Researcher: The target is arsenate reductase from Pseudomonadota. Its site is a mostly helical surface bordered by strands and loops, and the binder is a 65-residue minibinder.

Target sequence: MQESPLSTKEKHILSCYGIKNCDTMKKAMNWLTENGFAYEFIDYKKAGVAEANLPDWSARAGWEKLLNTRGLMWKKLTDEERSAVDQSKALRLMAQYPSLIKRPVLDTGSKLLVGFSPETYAAELK

Starting binder: SPMDEAFMKHLKELLKGANEEELKVLSFFKKFYMQAKRNGNKATKRLIFKYFLEYLERVLKKRAQ

Structure prediction before any mutation:
């Protein structure tokens, strides 16, 4: 059923969360378009968006997958902010600093994909 | 429950006069709150409510300006 190329692919609108003017976001959205997936881009830096979604995302993907500890914002945090991170603290940090959320976050309705890889998108969406 | 009643009461008040951006965010809060409630996921429901109250405070402050 999920292997049917014509069944529901073009009727299902994916939610692609992230930030504007990002190479990774552009690659992900181009891949979706080139492979015939409909999506809506949602900017999670807009007030309230990250806060409203993070509890659901954490329950589905886990906070460790969501938290970007390799980027500039993580390096700018204080030692206290970086220490002893658990789910509650991670969600507070990501709500306060949305750039700490790995991008994109792709919500298919049934699955939540964090980060972009053409291989992962092909395996999970096709 | 008292939390459920508070959520619905505040949601109704925020919907009055909500702009397009606020409507979108409020729809996320409502969707995920009700989903967590249906699934019995009390921890997730409490986190959603906490962030909802923070959002409520910001919106009410902005409207008072």
């Amino acid at each position: 059923m999920q292997e049917s190329p014509l069944s529901t692919k073009e009727k299902h609108i994916l939610s692609c969360y992230g930030i504007k003017n990002c190479d990774t976001m552009k690659k992900a959205m181009n891949w979706l378009t080139e492979n015939g997936f409909a999506y809506e881009f949602i900017d999670y830096k807009k007030a309230g968006v990250a806060e409203a979604n993070l509890p659901d995302w954490s329950a589905r993907a886990g906070w460790e997958k969501l938290l970007n500890t390799r980027g500039l914002m993580w390096k700018k945090l204080t030692d206290e902010e970086r220490s002893a991170v658990d789910q509650s603290k991670a969600l507070r940090l990501m709500a306060q600093y949305p750039s700490l959320i790995k991008r994109p976050v792709l919500d298919t309705g049934s699955k939540l994909l964090v980060g972009f890889s053409p291989e992962t998108y092909a395996a999970e969406l096709k | 429950s008292p939390m459920d009643e508070a959520f619905m009461k505040h949601l109704k008040e925020l919907l009055k006069g909500a702009n397009e951006e606020e409507l979108k965010v409020l729809s996320f809060f409502k969707k995920f709150y009700m989903q967590a409630k249906r699934n019995g996921n009390k921890a997730t429901k409490r986190l959603i409510f906490k962030y909802f109250l923070e959002y409520l405070e910001r919106v009410l402050k902005k409207r008072a300006q």

Modeller: All structures and outcomes here are computed predictions, with nothing measured in a lab. Each variant is compared with its parent, the best design so far. Residues belong to the binder unless I mark them as the target's.

Researcher: How does Phe28→Gln with Asn41→Leu rate: helpful, harmful or neutral?

Modeller: It is predicted to hurt. Phe28, on helix 2, lightly touches target Tyr17, Ile42, Val49, Ala52 and Asn53, while loop residue Asn41 grazes target Ala59. The variant has no reliable placement, and neither replacement can be singled out.

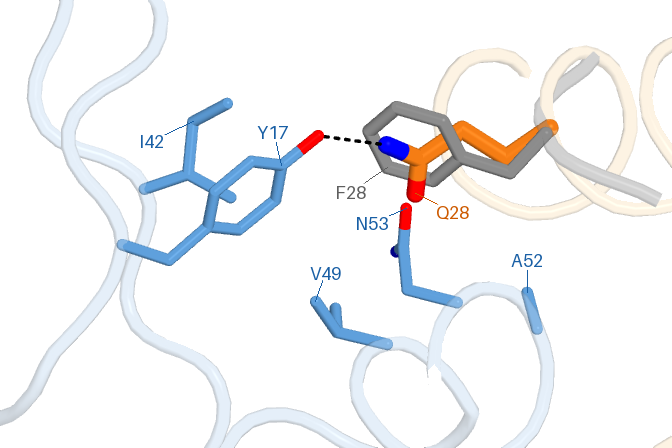
Phe28→Gln, with the old side chain gray, the new one orange, and target residues including Tyr17, Ile42 and Val49 blue. In every panel, a dashed line is a polar contact in that particular model; the text goes by what most predictions agree on, which may be fewer bonds.

Researcher: Does Phe29→Leu with Leu47→Val give better affinity than the parent has?

Modeller: No, predicted affinity is poorer. Phe29 rests against target Glu51 and Ala52, and Leu47, on helix 3, against target Pro55. Smaller side chains may loosen that packing, though their contacts are uncertain.

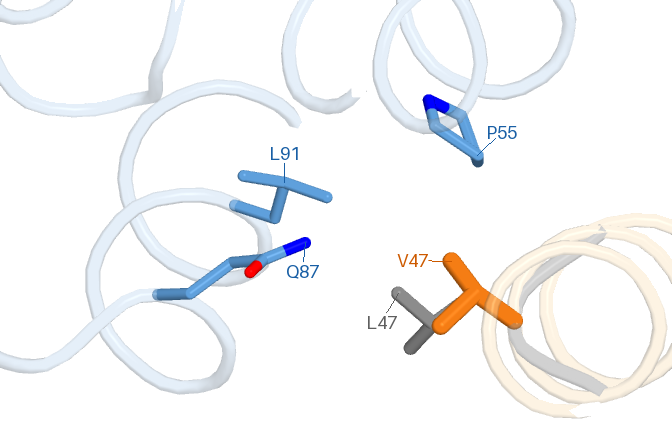
Leu47→Val near target Pro55, Gln87 and Leu91.

Researcher: Is binding impaired by Thr44→Ile with Tyr51→Phe?

Modeller: Yes, severely, in the prediction. Both original residues meet target Pro55; Tyr51 also contacts target Glu51 and Leu91 and hydrogen-bonds to the backbone of target Arg92. Each replacement removes a hydroxyl, but this pair cannot separate their effects.

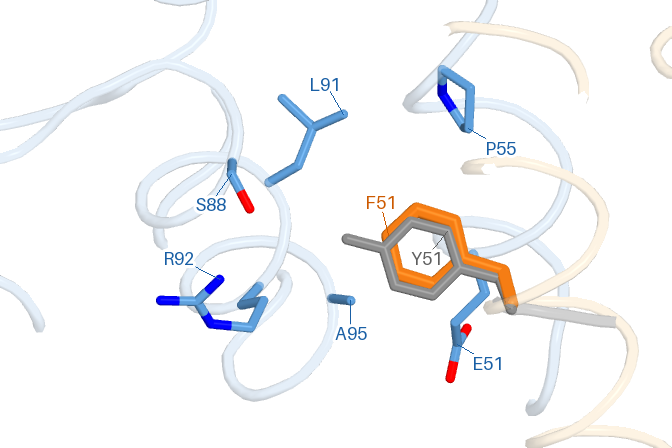
Tyr51→Phe near target Glu51, Pro55 and Arg92.

Researcher: Does Asn41→Met with Ile48→Met retain, exceed or fall short of the parent's binding?

Modeller: It is predicted to fall far short. Asn41 only brushes target Ala59, whereas Ile48 sits against target Pro55. Flexible methionine might fit that ring less well than branched isoleucine, but no dependable structure confirms this.

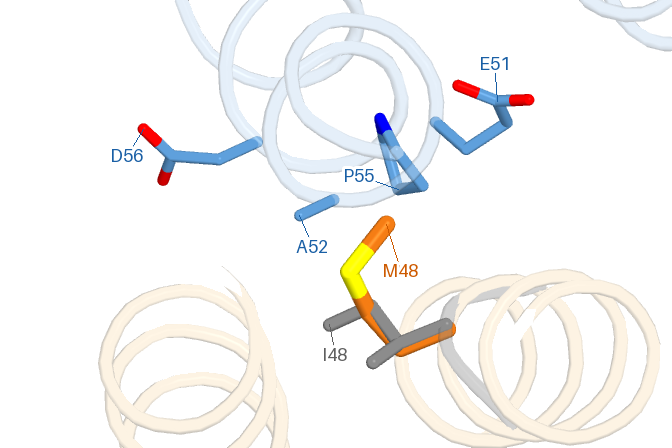
Ile48→Met near target Pro55 and Asp56.

Researcher: Does Phe28→Ala with Arg58→Met help, hurt or change nothing?

Modeller: It hurts modelled binding. Alanine removes the ring near target Ile42, and methionine removes the charge that pairs Arg58 with target Glu51. Either loss could matter, and the variant's position is unresolved.

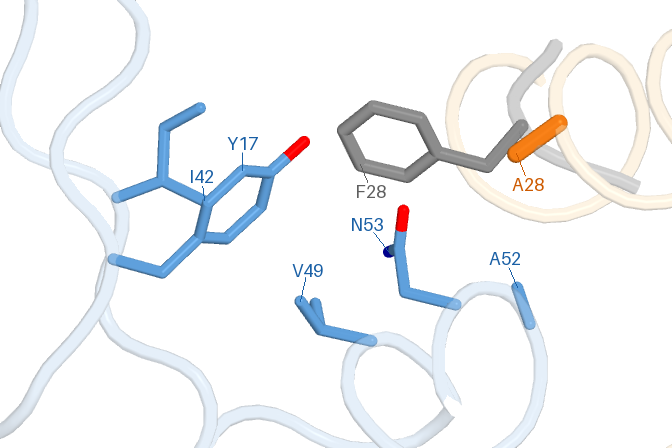
Phe28→Ala near target Tyr17, Ile42 and Ala52.

Researcher: Is affinity better with Leu47→Phe and Tyr55→Phe?

Modeller: No, computed affinity is much poorer. In the parent, Leu47 covers target Pro55 and Tyr55 lies against target Gly48. Added bulk or the missing hydroxyl could be responsible; the new contacts are too uncertain to say.

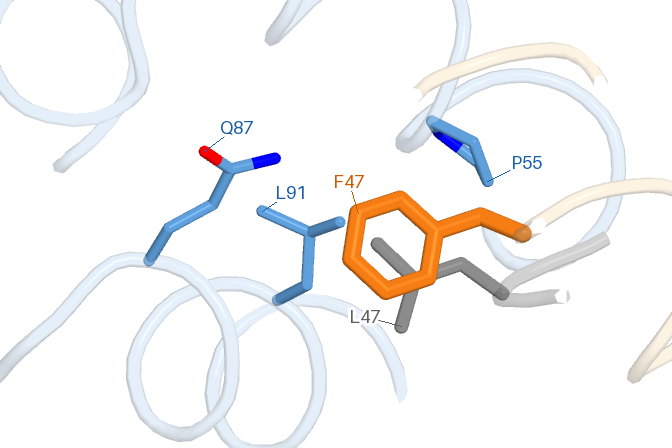
Leu47→Phe near target Pro55, Gln87 and Leu91.

Researcher: Does Arg58→His impair binding?

Modeller: Yes, predicted binding is greatly impaired. Arg58, late in helix 3, forms a salt bridge with target Glu51. Histidine is shorter and mostly uncharged, so it probably cannot keep that pairing.

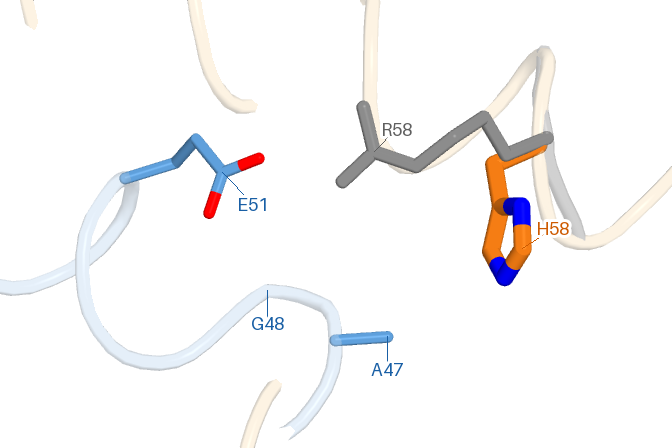
Arg58→His near target Gly48 and Glu51.

Researcher: Where does Val25→Tyr stand against the parent?

Modeller: It falls far short in modelled binding. Val25, on helix 2, nestles against target Gly48, where the lack of a side chain allows a close approach. Tyrosine may be too large there, and the variant finds no convincing fit.

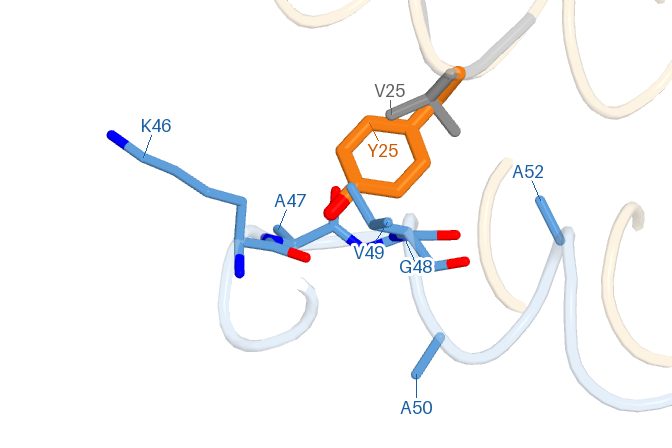
Val25→Tyr near target Lys46, Gly48 and Val49.

Researcher: How would you rate Lys24→Val?

Modeller: It is predicted to hurt badly. Lys24 makes a salt bridge with Glu40 on a target strand. Short, neutral valine cannot do that, which may explain why the binder no longer settles into a clear position.

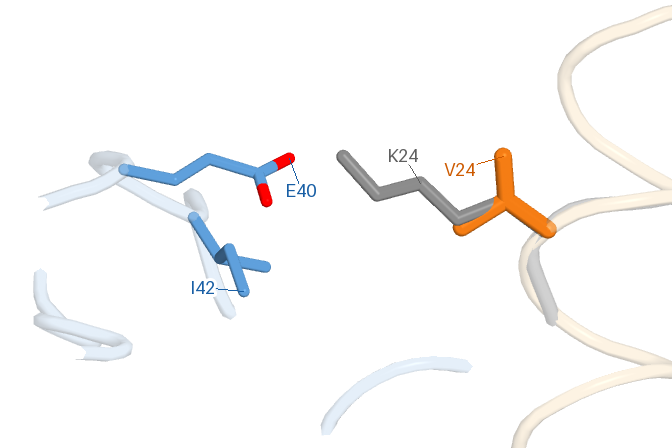
Lys24→Val near target Glu40 and Ile42.

Researcher: Does Gln35→Thr with Ile48→Met improve affinity?

Modeller: No, expected affinity is far poorer. Gln35, on helix 2, just reaches target Asp56, and Ile48 contacts target Pro55. Both variants containing Met48 fare badly and lack a trustworthy placement, which casts suspicion on it without isolating it.

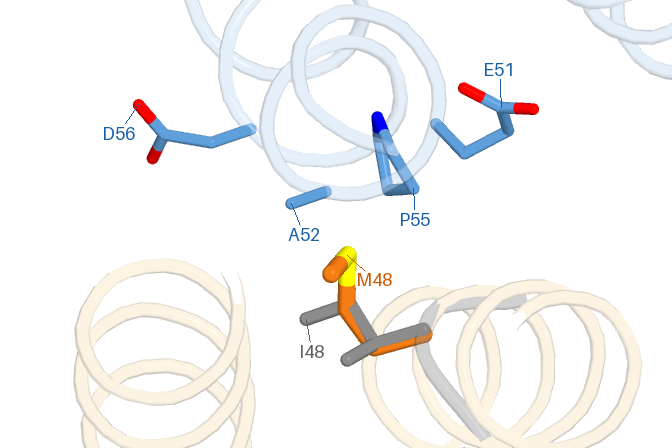
Ile48→Met near target Ala52, Pro55 and Asp56.

Researcher: Is binding weakened by Val25→Tyr with Thr44→Leu?

Modeller: Yes, sharply, as modelled. The original residues touch target Gly48 and Pro55, respectively. Tyr25 is already very damaging alone, so this says little about Leu44.

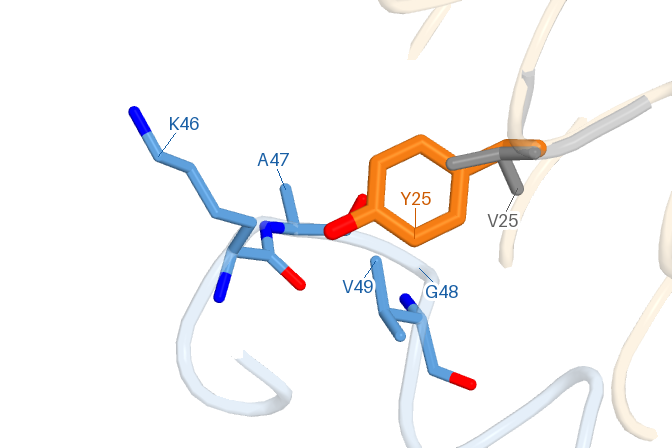
Val25→Tyr near target Ala47 and Gly48.

Researcher: Does Tyr51→Phe alone match, exceed or trail the parent's binding?

Modeller: It far exceeds it in the prediction and becomes the parent. The ring keeps target Glu51, Pro55 and Leu91, loses the backbone hydrogen bond to target Arg92, and gains target Ala95. Elsewhere, Glu21 forms a salt bridge with target Lys46, and Gln35 hydrogen-bonds to target Asp56. Phenylalanine may seat the binder better on this largely nonpolar patch. The result also implicates Thr44→Ile in the earlier pair's decline.

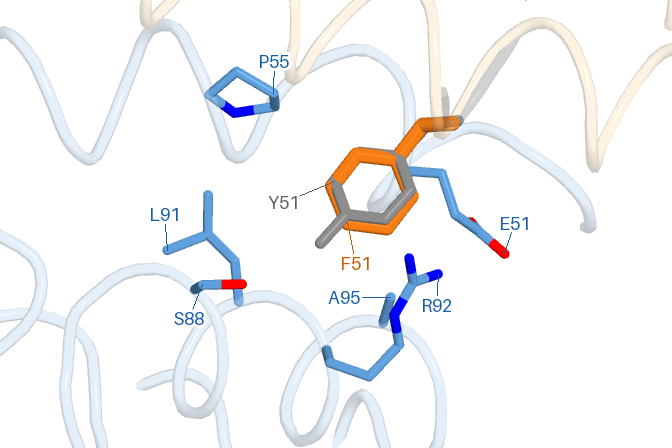
Tyr51→Phe near target Pro55, Leu91 and Ala95.

Researcher: Is Phe51→Trp helpful, harmful or neutral?

Modeller: Very harmful to predicted binding. Phe51 fits among target Glu51, Pro55, Leu91 and Ala95. The larger indole probably crowds that space, although its contacts cannot be assigned reliably.

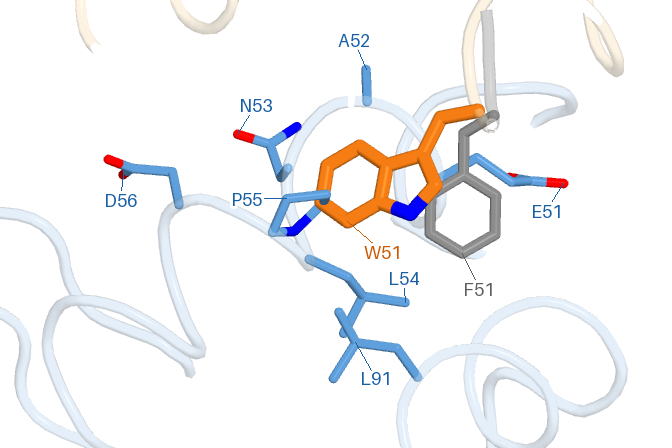
Phe51→Trp near target Glu51, Pro55 and Leu91.

Researcher: Does Phe51→Tyr with Tyr55→Arg give better affinity?

Modeller: No, much poorer computed affinity, with no clear docking. The first replacement undoes the recent gain, and the second puts a flexible, charged chain where a ring meets target Gly48. The reversal alone could explain the drop, so arginine's share is unknown.

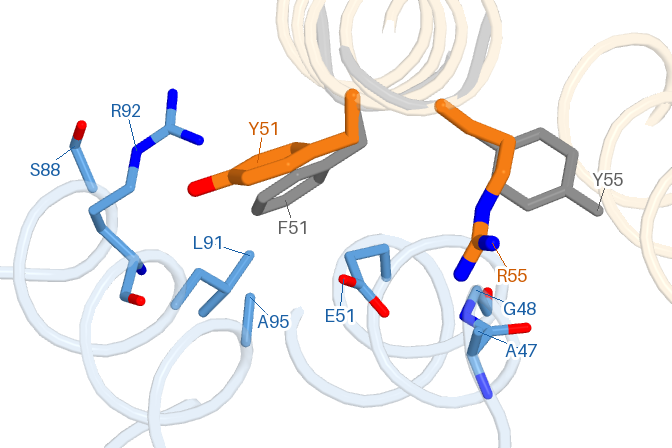
Phe51→Tyr and Tyr55→Arg near target Gly48, Glu51 and Leu91.

Researcher: Is binding impaired by Phe28→Leu?

Modeller: Yes, it is predicted to be. In this parent, Phe28 contacts target Ile42 and Ala52, while leucine keeps only the alanine. The ring's longer reach seems to matter beyond simple hydrophobicity.

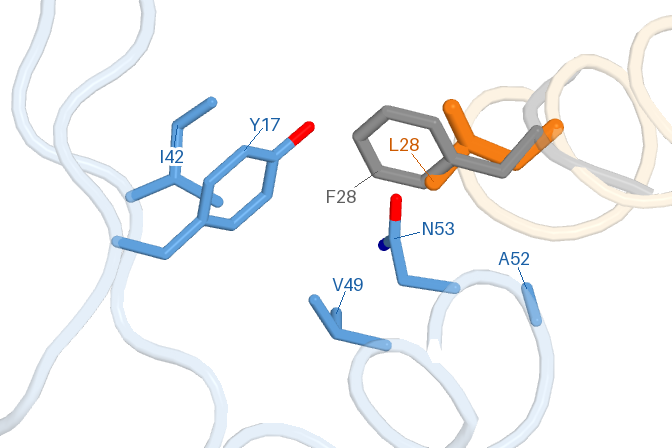
Phe28→Leu near target Ile42 and Ala52.

Researcher: How does Phe51→Ile with Glu54→Lys compare with the parent?

Modeller: Its modelled binding falls far short. The binder shifts, and Ile51 touches target Ala52 instead of the ring's former partners. Glu54's salt bridge with target Arg92 disappears, and lysine finds no stable partner. Both the lost ring and the reversed charge may contribute.

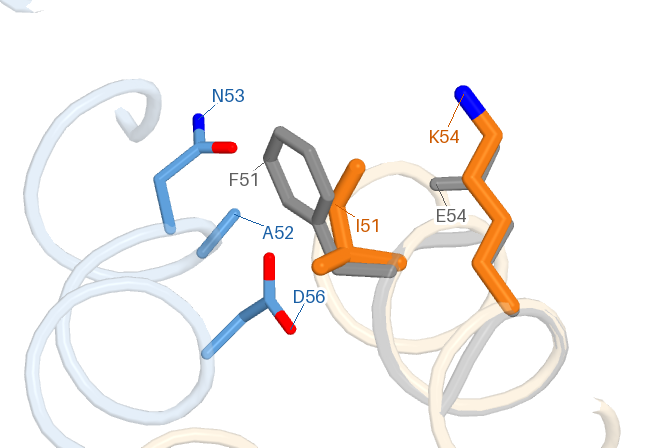
Phe51→Ile and Glu54→Lys, with target Ala52, Asn53 and Asp56.

Researcher: What is your rating of Phe32→Asn with Ile48→Tyr?

Modeller: It hurts, by prediction. In the parent, Phe32 lies against target Asn53 and Asp56, and Ile48 against target Pro55. The variant docks differently: both new residues touch target Glu51, with Tyr48 hydrogen-bonding to its backbone and still meeting target Pro55. A new hydrogen bond evidently need not improve the whole interface.

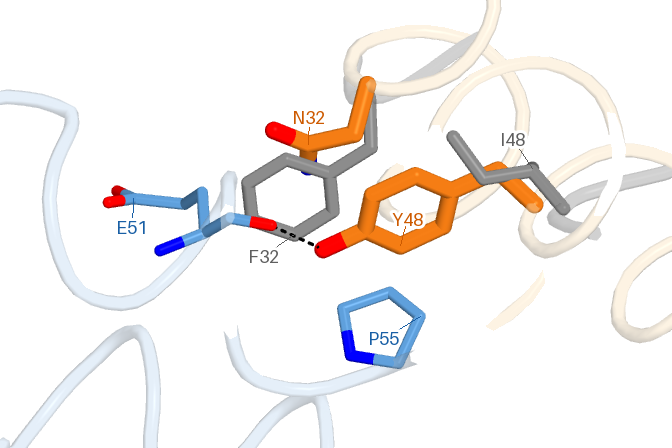
Phe32→Asn and Ile48→Tyr near target Glu51 and Pro55.

Researcher: Does Gln35→Arg with Phe51→Tyr improve affinity?

Modeller: Yes, predicted affinity is better, and this becomes the parent. Arg35 replaces a hydrogen bond to target Asp56 with packing and a salt bridge, despite the nearby positive charge of target Arg60. Tyr51 keeps target Glu51, Pro55 and Leu91 but loses target Ala95. Since this variant differs from the start only by Arg35, that residue earns the credit for the gain over the start.

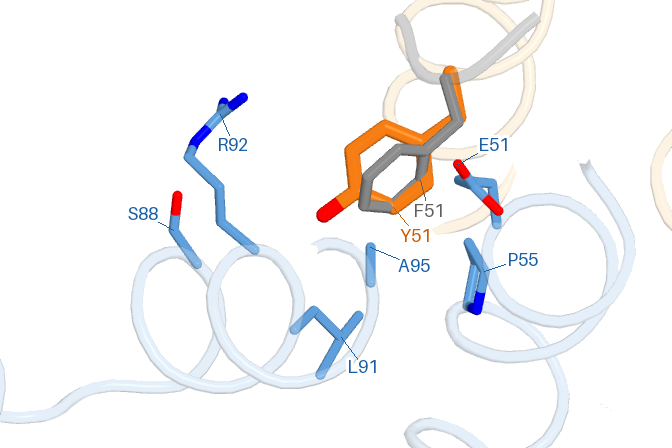
Phe51→Tyr near target Glu51, Pro55 and Leu91.

Researcher: Does Phe32→Asn alone impair binding?

Modeller: Not at all; predicted binding is enhanced, and the replacement is kept. Where phenylalanine simply leans on target Asn53 and Asp56, asparagine hydrogen-bonds to target Asn53 and the backbone of target Ala52 while still touching the aspartate. Phe28 also gains target Val49, Arg35 packs against target Arg60, and Thr44 reaches target Ala59.

A small amide plausibly suits this polar patch and lets its neighbors approach. The earlier decline with Asn32 may reflect Tyr48 or the different parent.

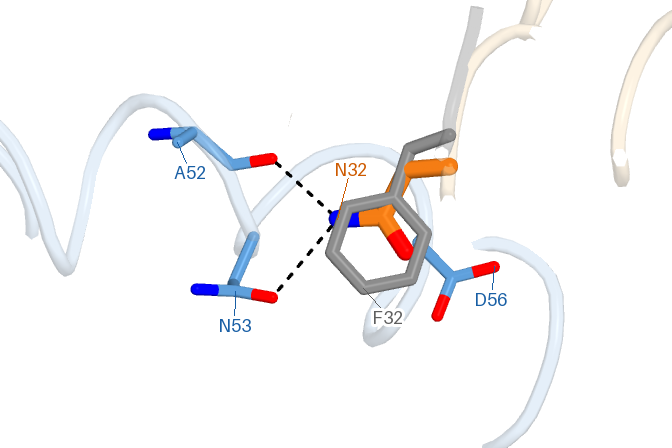
Phe32→Asn near target Ala52, Asn53 and Asp56.

Researcher: Which design is best overall?

Modeller: The one carrying Phe32→Asn and Gln35→Arg, with tyrosine back at position 51. Its predicted binding is far better than the start's, and its interface is modelled with confidence.

Final binder: SPMDEAFMKHLKELLKGANEEELKVLSFFKKNYMRAKRNGNKATKRLIFKYFLEYLERVLKKRAQ

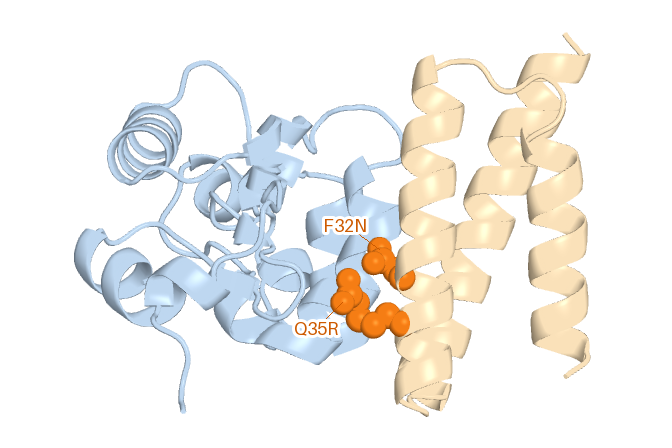
The final complex, with the target pale blue, the binder pale orange, and the Phe32→Asn and Gln35→Arg side chains as orange spheres.

Researcher: What does this target want from a binder?

Modeller: The predictions favor two helices with snug packing bordered by complementary charges. Lys24, Arg35 and Arg58 pair with target Glu40, Asp56 and Glu51, respectively, and Glu54 with target Arg92. Position 32 does better with a small hydrogen-bonding amide, at least alongside Arg35.

For packing, they favor compact Val25 against target Gly48 and an aromatic ring at 28 reaching target Ile42. Position 51 takes phenylalanine or tyrosine: phenylalanine is much better with Gln35, but is untested with Arg35. Thr44, Leu47 and Ile48 surround target Pro55, with Phe29 and Tyr55 extending the contact surface, though the evidence for these comes from paired replacements.

The predictions argue against oversized rings at 25 or 51, isoleucine at 44, a smaller side chain at 28, and giving up the positive charges at 24 and 58.